Biochemist: The target is a four helix bundle protein from Bacteria candidate phyla, possibly just one domain of it: MESYKKLTTYILATIIFDLTIVFCRRWIDPKSRTTDQMIQAARSGKQNIAEGASVQSLESYIKLLGVTEGSQRELAADFEDFLRQRKLPIWEKDNPGVRRFRKFRAIWLKPNQPNTPNLPNSPVEAANMLLTFCQMETFLLKRQIEALKDKFVREGGFRENLFKKRLDYRHKTGTIQKAL

The starting binder is a nanobody, numbered sequentially along its chain: EVQLQASGGGLVQAGGSLRLSCAASGRTFDDDDVAWFRQAPGKEREFVTAIYLIFDFTSYTDSVKGRFTISRDNAKNTVYLEMNSLKPEDTAVYYCATRLLLYNILDFSAEKYDYWGQGTQVTVSS

A model of the two together, with the target as the first chain:
């Protein structure tokens, strides 16, 4: 397995953390409980991926990543609230700005040389950038969790148990999977 | 768990065109990474192209650039491979695949892909 520092989820979590600090410094009251909560959520998300890579069991790692996913969803809600409370638009998935944020290839294609992007000076653009990154992080964490669950089933008597579970599912639900 | 199905293969003359389809069941291709691989007789599976919906970006192996186009139809939950200007060396069984874990998104090694569809035969005659 590669270092956790090469994981796309870790790289993005680090970027989210760094940019959330800048965002809060620029646009959130430093005395607000919201500032502490947002920074804590972003930091916790990043640190739980790193901690999970050092744990001995896949089950514990999956649990830590689930906590990370929850923290990223909370942070996404905070950026949505920022936009809503200031009557700024939440950009839809097909918005050119959202698509531009997704195409930030230099960050994703060079994991050994991560470059945190500059946070836009516009609060609507900055909040939508961070909201986009949180949504991407949540998606990628779900896929990482699924991958670890699949690995666990594969490695722990998996072949026999998987066959039994598929048979049990088909018998209990009457579901017939579509032929491919 | 995701099930993939590749279809649309056939016999075509050199210079011709085909469109392959990759459909999923059990889960949508919302923002998932989908790749096409091919395997000619007696050879290893080789990477052809991938679409990274979450990164809004595509990649092609050099031998198909400008001739092949990967795309997605969101309404049909299907990824397409448009193959134009086909050559005899494009003859192979074509597979679509996806993966969940991303370390290096430029690593298109077949062993990095966990879910594979059934293949579809493409034959390009001289």
């Amino acid at each position: 397995m590669e270092s956790y520092k090469k994981l796309t989820t870790y790289i993005l979590a680090t970027i989210i953390f760094d940019l959330t600090i800048v965002f809060c410094r620029r646009w959130i009251d430093p005395k607000s409980r919201t500032t502490d909560q947002m920074i804590q959520a972003a930091r916790s998300g990043k640190q739980n991926i790193a901690e999970g890579a050092s744990v001995q069991s896949l089950e514990s790692y999956i649990k830590l990543l689930g906590v990370t996913e929850g923290s990223q969803r909370e942070l996404a809600a905070d950026f949505e609230d920022f936009l809503r409370q200031r009557k700024l638009p939440i950009w839809e998935k097909d918005n050119p700005g959202v698509r531009r944020f997704r195409k930030f290839r230099a960050i994703w294609l060079k994991p050994n040389q991560p470059n945190t992007p500059n946070l836009p000076n516009s609060p609507v653009e900055a909040a939508n950038m961070l909201l986009t990154f949180c949504q991407m992080e949540t998606f990628l964490l779900k896929r990482q969790i699924e991958a670890l669950k699949d690995k666990f089933v594969r490695e722990g008597g998996f072949r026999e148990n998987l066959f039994k579970k598929r048979l049990d599912y088909r018998h209990k639900t009457g579901t017939i999977q579509k032929a491919l | 768990e995701v099930q993939l199905q590749a279809s649309g293969g056939g016999l075509v003359q050199a210079g011709g065109s085909l469109r392959l389809s990759c459909a999923a069941s059990g889960r949508t291709f919302d923002d998932d990474d989908v790749a096409w691989f091919r395997q000619a007789p007696g050879k290893e599976r080789e990477f052809v192209t991938a679409i990274y919906l979450i990164f809004d970006f595509t990649s092609y192996t050099d031998s198909v650039k400008g001739r092949f186009t990967i795309s997605r139809d969101n309404a049909k939950n299907t990824v397409y491979l448009e193959m134009n200007s086909l050559k005899p060396e494009d003859t192979a069984v074509y597979y679509c695949a996806t993966r969940l874990l991303l370390y290096n998104i430029l690593d298109f090694s077949a062993e990095k892909y966990d879910y594979w569809g059934q293949g579809t035969q493409v034959t390009v005659s001289s």

Structural biologist: All structures and outcomes here are computed predictions, with no experimental check behind them.

Biochemist: Estimate whether changing the binder's D to N at position 56 and L to Y at position 100 improves, impairs, or maintains binding.

Structural biologist: Likely impairs it severely. In the starting design, D56 in CDR2 forms a salt bridge with target R99 and rests against K103, while L100 in CDR3 packs against target R143, E146 and A147. The variant has no reliable placement. Lost charge or added bulk could be responsible.

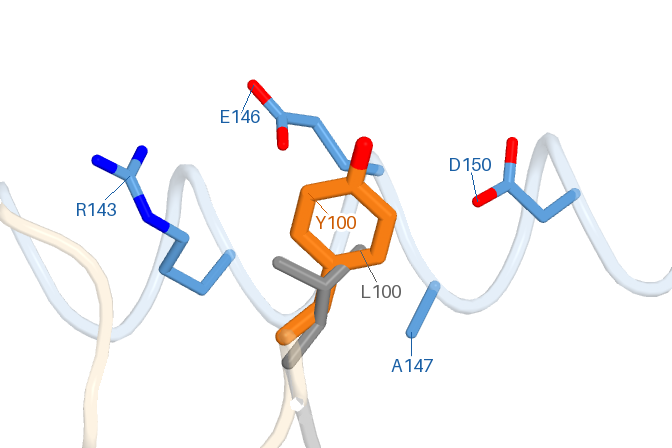
L to Y at position 100, overlaid on the earlier pose near target R143, E146, A147 and D150, with the old side chain gray, the new one orange and target residues blue. Each close-up shows one of several predicted models, with close polar atoms joined by dashes; the discussion ignores those that don't recur across predictions.

Biochemist: Do I to K at position 54 and L to R at position 100 improve complementarity with the target?

Structural biologist: No, predicted binding is far worse. I54 in CDR2 normally lies against target M136 and F139, but this variant cannot be positioned with confidence. Lysine may suit that nonpolar patch poorly, and arginine at 100 could repel target R143.

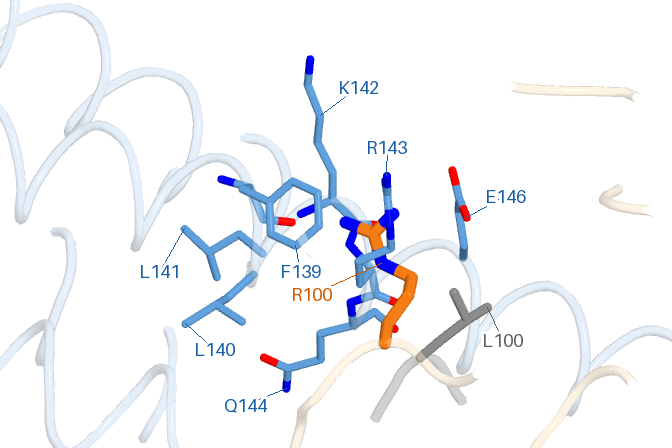
L to R at position 100, overlaid on the earlier pose near target F139, R143, Q144 and E146.

Biochemist: Any binding penalty from I to F at position 54 with Y to F at position 103?

Structural biologist: Yes, a large predicted penalty, with no dependable pose. Y103 in CDR3 originally packs against target K6 and L7. Both edits look conservative, but one puts a rigid ring beside target M136 and F139 and the other removes a hydroxyl. I can't separate their effects.

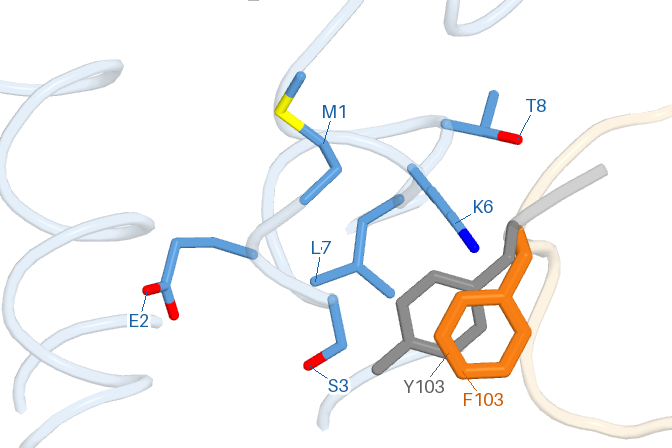
Y to F at position 103, with target E2, K6, L7 and T8.

Biochemist: What should I expect from I to L at position 105 and L to Y at position 106?

Structural biologist: Much weaker predicted binding. In CDR3, I105 packs against target W108, and L106 only grazes target L109. Afterward, L105 meets target A106 and L109, while Y106 reaches K110. The new contacts may be a poor exchange for the tryptophan's broad surface.

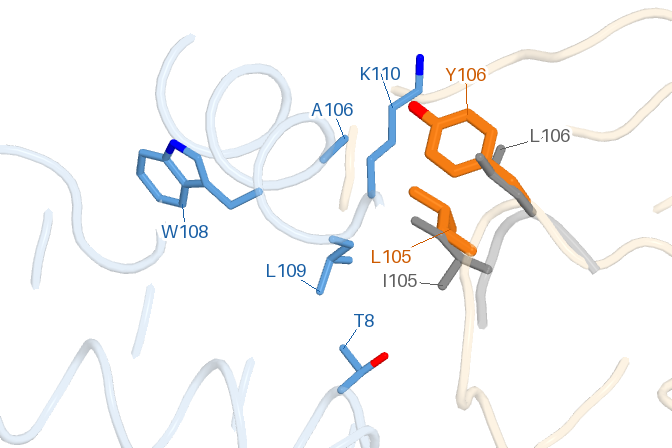
I to L at position 105 and L to Y at position 106, with target A106, W108, L109 and K110.

Biochemist: Is the fit better with D to K at position 32 and Y to G at position 103?

Structural biologist: No, modelled binding worsens sharply, and the placement is uncertain. D32 in CDR1 pairs with target R143, so lysine puts like charges together. Glycine also removes the ring that lies against target K6 and L7. Either could be costly.

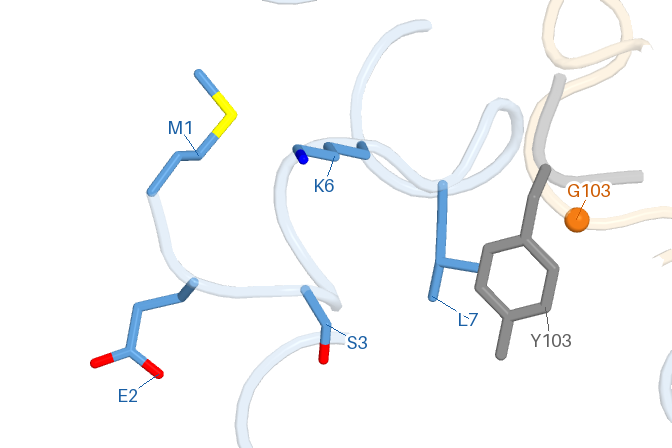
Y to G at position 103, with target E2, S3, K6 and L7.

Biochemist: Is there a cost to D to E at position 32 with Y to S at position 103?

Structural biologist: Yes, a heavy predicted one, and no convincing pose emerges. Glutamate keeps the charge that attracts target R143 but changes its reach. Serine keeps a hydroxyl but lacks the ring that covers target K6 and L7. Preserving functional groups is apparently insufficient here.

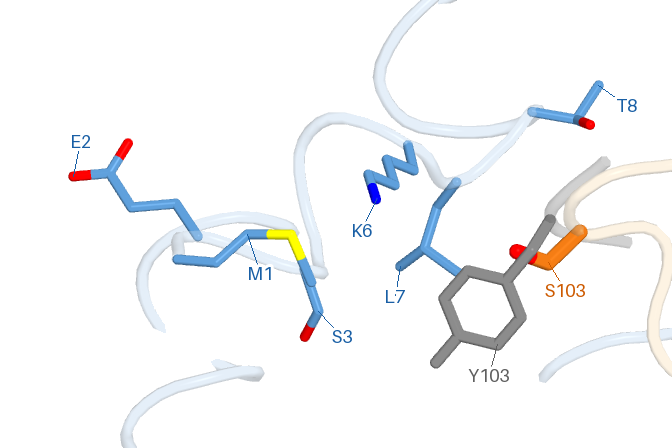
Y to S at position 103, with target K6, L7 and T8.

Biochemist: How does binding fare with L to Y at position 53 and I to W at position 54?

Structural biologist: It likely suffers greatly. Beforehand, L53 just brushes target R102 and I54 sits against target M136 and F139. The variant's position is unresolved, so crowding by the neighboring aromatic rings is only an inference.

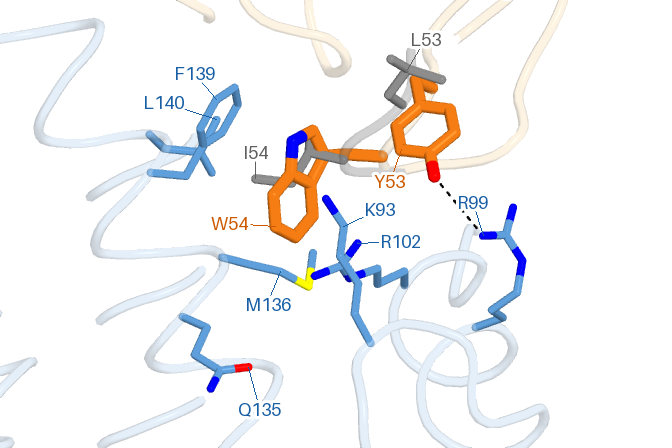
L to Y at position 53 and I to W at position 54, with target R102, M136, F139 and L140.

Biochemist: Do D to Y at position 32 and Y to L at position 103 make a better match?

Structural biologist: No, predicted binding is far poorer, without a trustworthy pose. Tyrosine cannot reproduce the salt bridge to target R143, and leucine, though hydrophobic, presents a different shape to target K6 and L7. The blame can't be apportioned.

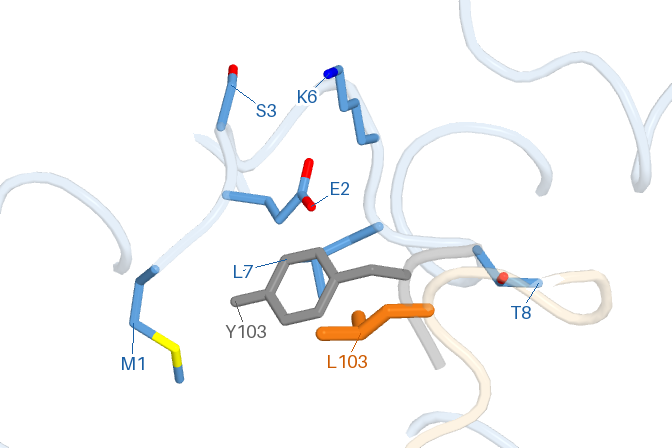
Y to L at position 103, overlaid on the earlier pose near target K6, L7 and T8.

Biochemist: Any penalty from D to A at position 32 alone?

Structural biologist: Yes, a large predicted penalty. The salt bridge to target R143 dwindles to a faint touch. Binder D31 also loses its pairing with target K93, and binder L100 leaves target E146. New contacts, including binder R27 with target D150, evidently don't compensate. This isolates D32 as important, probably for anchoring CDR1. The starting design remains the current lead.

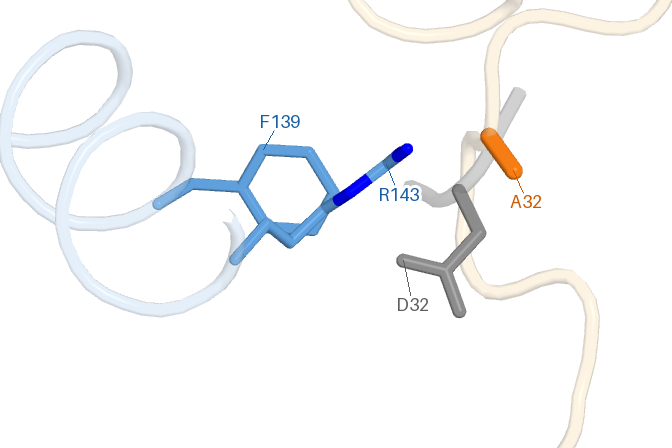
D to A at position 32, with target F139 and R143.

Biochemist: Estimate the effect of D to E at position 31.

Structural biologist: It likely improves binding, and this variant becomes the current lead. Like the aspartate, E31 in CDR1 forms salt bridges with target K93 and R102 and packs against F139. Elsewhere, binder K112 gains a salt bridge to target E2. The longer side chain may reach its partners more comfortably, though the unchanged local contacts don't establish that.

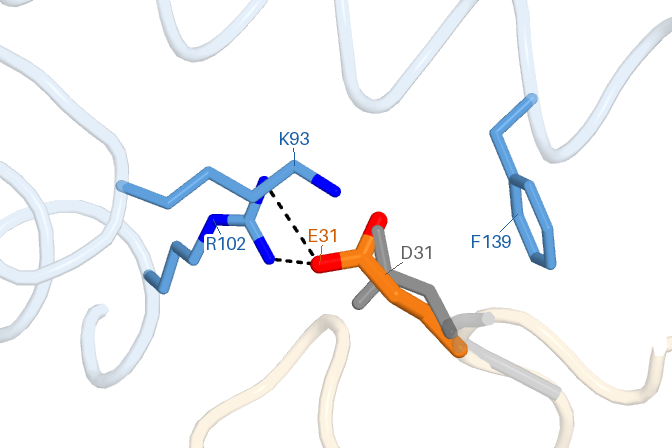
D to E at position 31, with target K93, R102 and F139.

Biochemist: Do F to L at position 29 and I to L at position 54 improve complementarity?

Structural biologist: Yes, predicted binding improves, and both join E31 in the current lead. F29 in CDR1 has no consistent target contact, while L29 lightly touches target R143. L54 keeps the isoleucine's packing against target M136, F139 and now L140, which both residues reach, and adds a backbone hydrogen bond to target R102. Different branching may let the loop settle better, but either edit could supply the gain.

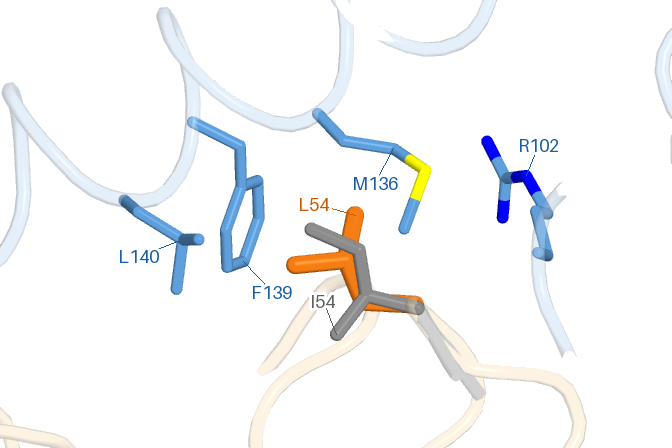
I to L at position 54, with target R102, M136, F139 and L140.

Biochemist: Does binding pay a price for D to E at position 56 and L to V at position 100?

Structural biologist: None is predicted, and no bonus either, so the current lead stays. D56 forms salt bridges with target R99 and K103. E56 keeps only the R99 bridge, but packs against both and against target R102. V100 retains target R143 and A147 while losing E146, and binder R27 gains packing on target R143. An acid and an aliphatic residue seem adequate here, at least together.

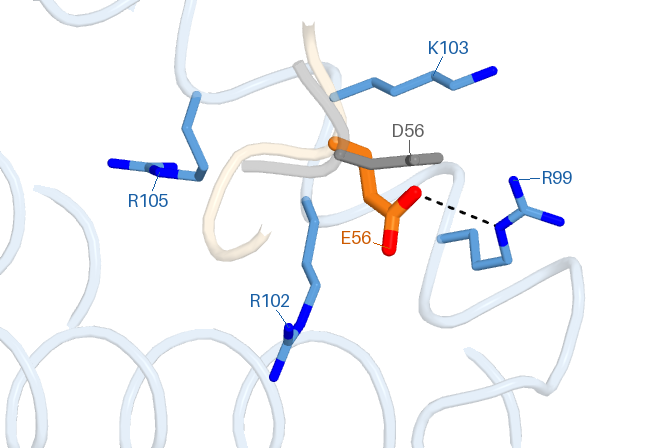
D to E at position 56, with target R99, R102, K103 and R105.

Biochemist: Which way does binding move with F to D at position 57 and Y to A at position 103?

Structural biologist: Likely far downward. In CDR2, position 57 trades packing against target R105 for a salt bridge with it. A103 gives up the tyrosine's contacts with target E2, K6 and L7. It makes a backbone hydrogen bond to target T8, but binder L102 loses its backbone pairing and packing there, and binder D32 leaves target F139. CDR3 may have slipped, and the new salt bridge doesn't rescue the variant.

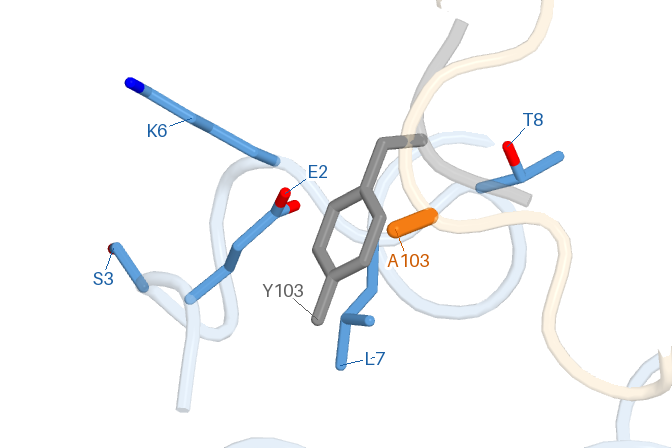
Y to A at position 103, with target E2, K6, L7 and T8.

Biochemist: Does the interface benefit from D to E at position 30 and K to R at position 112?

Structural biologist: Yes, modelled binding improves, and the current lead takes both. D30 in CDR1 rests against target F139, whereas E30 forms salt bridges with target K142 and R143. R112 in CDR3 preserves the lysine's pairing with target E2. Binder R27 and L102 also gain packing against target R143 and W108, respectively. Glutamate's extra reach is a plausible cause, though it isn't isolated.

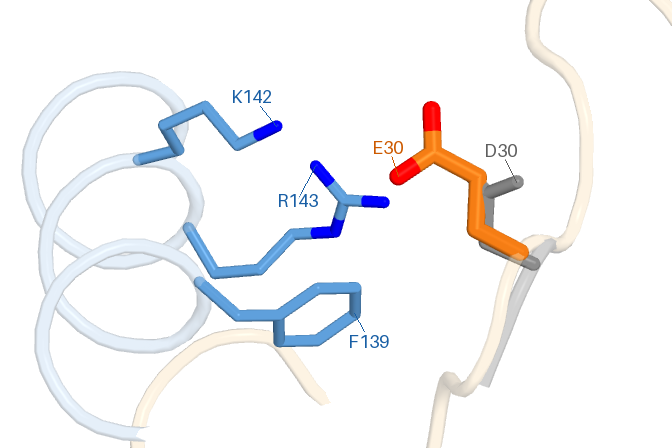
D to E at position 30, with target F139, K142 and R143.

Biochemist: Any binding penalty from L to H at position 54?

Structural biologist: Yes, a severe predicted one. Leucine lies against target M136, F139 and L140, with its backbone bonded to target R102. With histidine, no reliable pose remains. A flat, polar ring probably matches this greasy patch badly.

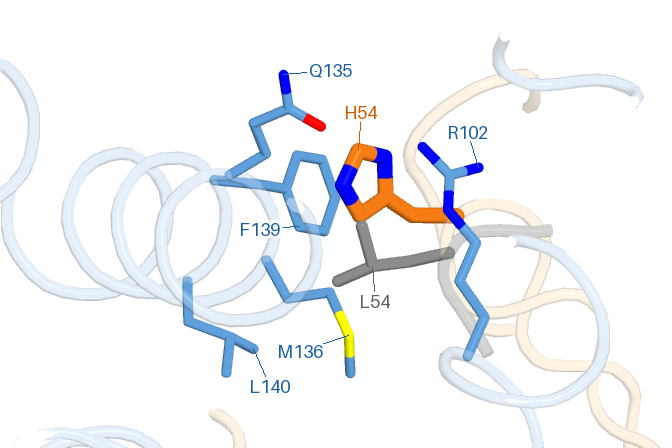
L to H at position 54, with target R102, M136, F139 and L140.

Biochemist: Does I to F at position 105 strengthen, weaken, or preserve binding?

Structural biologist: It likely weakens it. Both side chains pack against target W108, but with phenylalanine, binder L102 loses its packing there and binder Y103 its backbone hydrogen bond to that residue. Binder L101 also leaves target A147. The larger ring may displace the rest of CDR3.

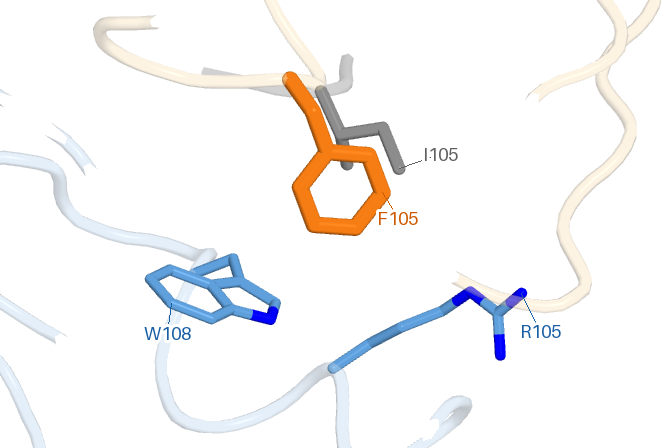
I to F at position 105, with target R105 and W108.

Biochemist: Is complementarity better with L to K at position 54?

Structural biologist: No, predicted binding is far worse, and the placement becomes unreliable. Lysine would put a positive charge where leucine covers target M136, F139 and L140, close to target R102. Desolvation and repulsion could both contribute.

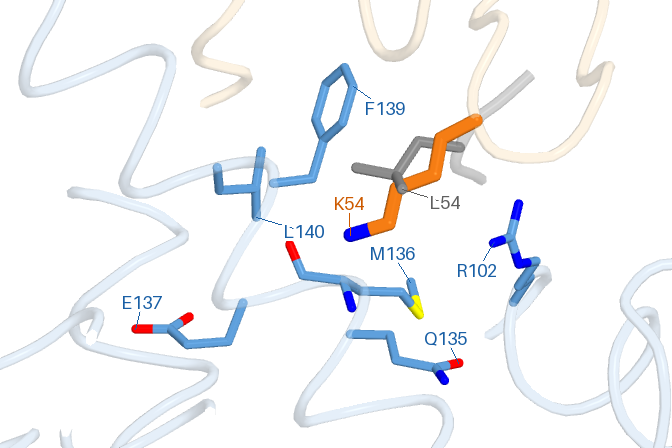
L to K at position 54, overlaid on the earlier pose near target R102, M136, F139 and L140.

Biochemist: Any cost from F to I at position 55 with I to G at position 105?

Structural biologist: Yes, a large predicted cost. F55 in CDR2 packs against target W108, M136 and L140 and makes a backbone hydrogen bond to target R105. I55 keeps only W108 and picks up target R102. G105 replaces side-chain packing on target W108 with a backbone hydrogen bond. Binder R27 also loses packing on target R143 and E146, and binder E30 its bridge to R143. Shrinking both side chains may loosen the whole interface.

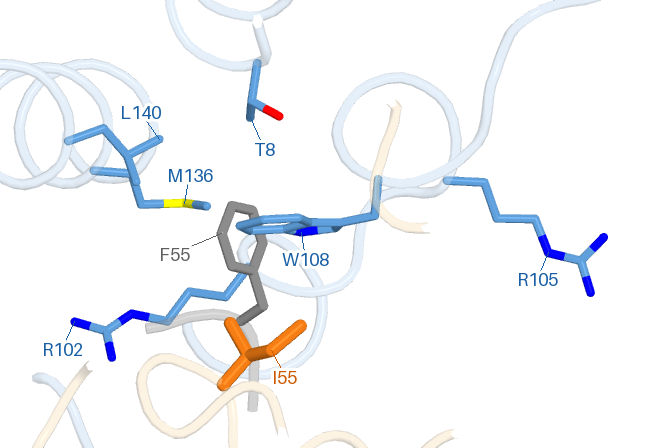
F to I at position 55, with target R102, R105, W108, M136 and L140.

Biochemist: Which design comes out best overall?

Structural biologist: The current lead, carrying L29, E30, E31, L54 and R112. Its modelled interface is confident, and it is predicted to bind far better than the start: EVQLQASGGGLVQAGGSLRLSCAASGRTLEEDDVAWFRQAPGKEREFVTAIYLLFDFTSYTDSVKGRFTISRDNAKNTVYLEMNSLKPEDTAVYYCATRLLLYNILDFSAERYDYWGQGTQVTVSS

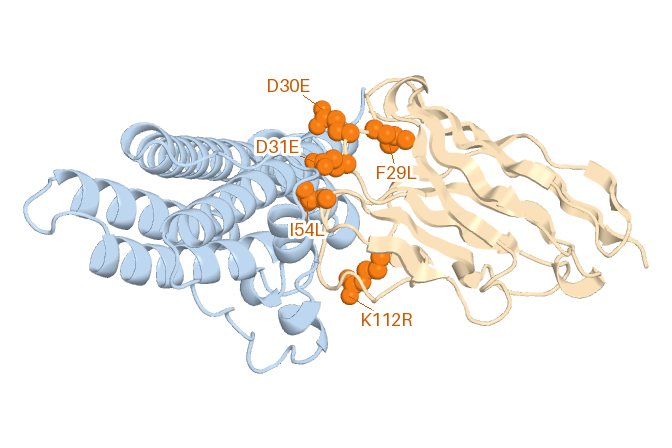
The whole final complex, with the target pale blue, the binder pale orange and side chains that differ from the start as orange spheres.

Biochemist: What does this target want from a binder?

Structural biologist: The predictions favor acids facing its basic residues. Binder E30, E31 and D32 engage target K93, R102, K142 and R143, while binder D56 meets target R99 and K103. At the target's acidic E2, they favor a basic side chain at binder position 112.

For the nonpolar surface, they favor leucine or isoleucine at binder position 54 against target M136, F139 and L140, with F55 alongside and I105 against target W108. Binder position 100 appears to suit a modest aliphatic residue, and binder L102 supplies backbone pairing with target T8. Keeping Y103 against target E2, K6 and L7 looks prudent, although every replacement comes with another edit.

The predictions argue against removing the acid at binder position 32, putting a positive charge or a ring at 54, or enlarging 105 to phenylalanine. They favor small adjustments of reach and shape that preserve the existing packing.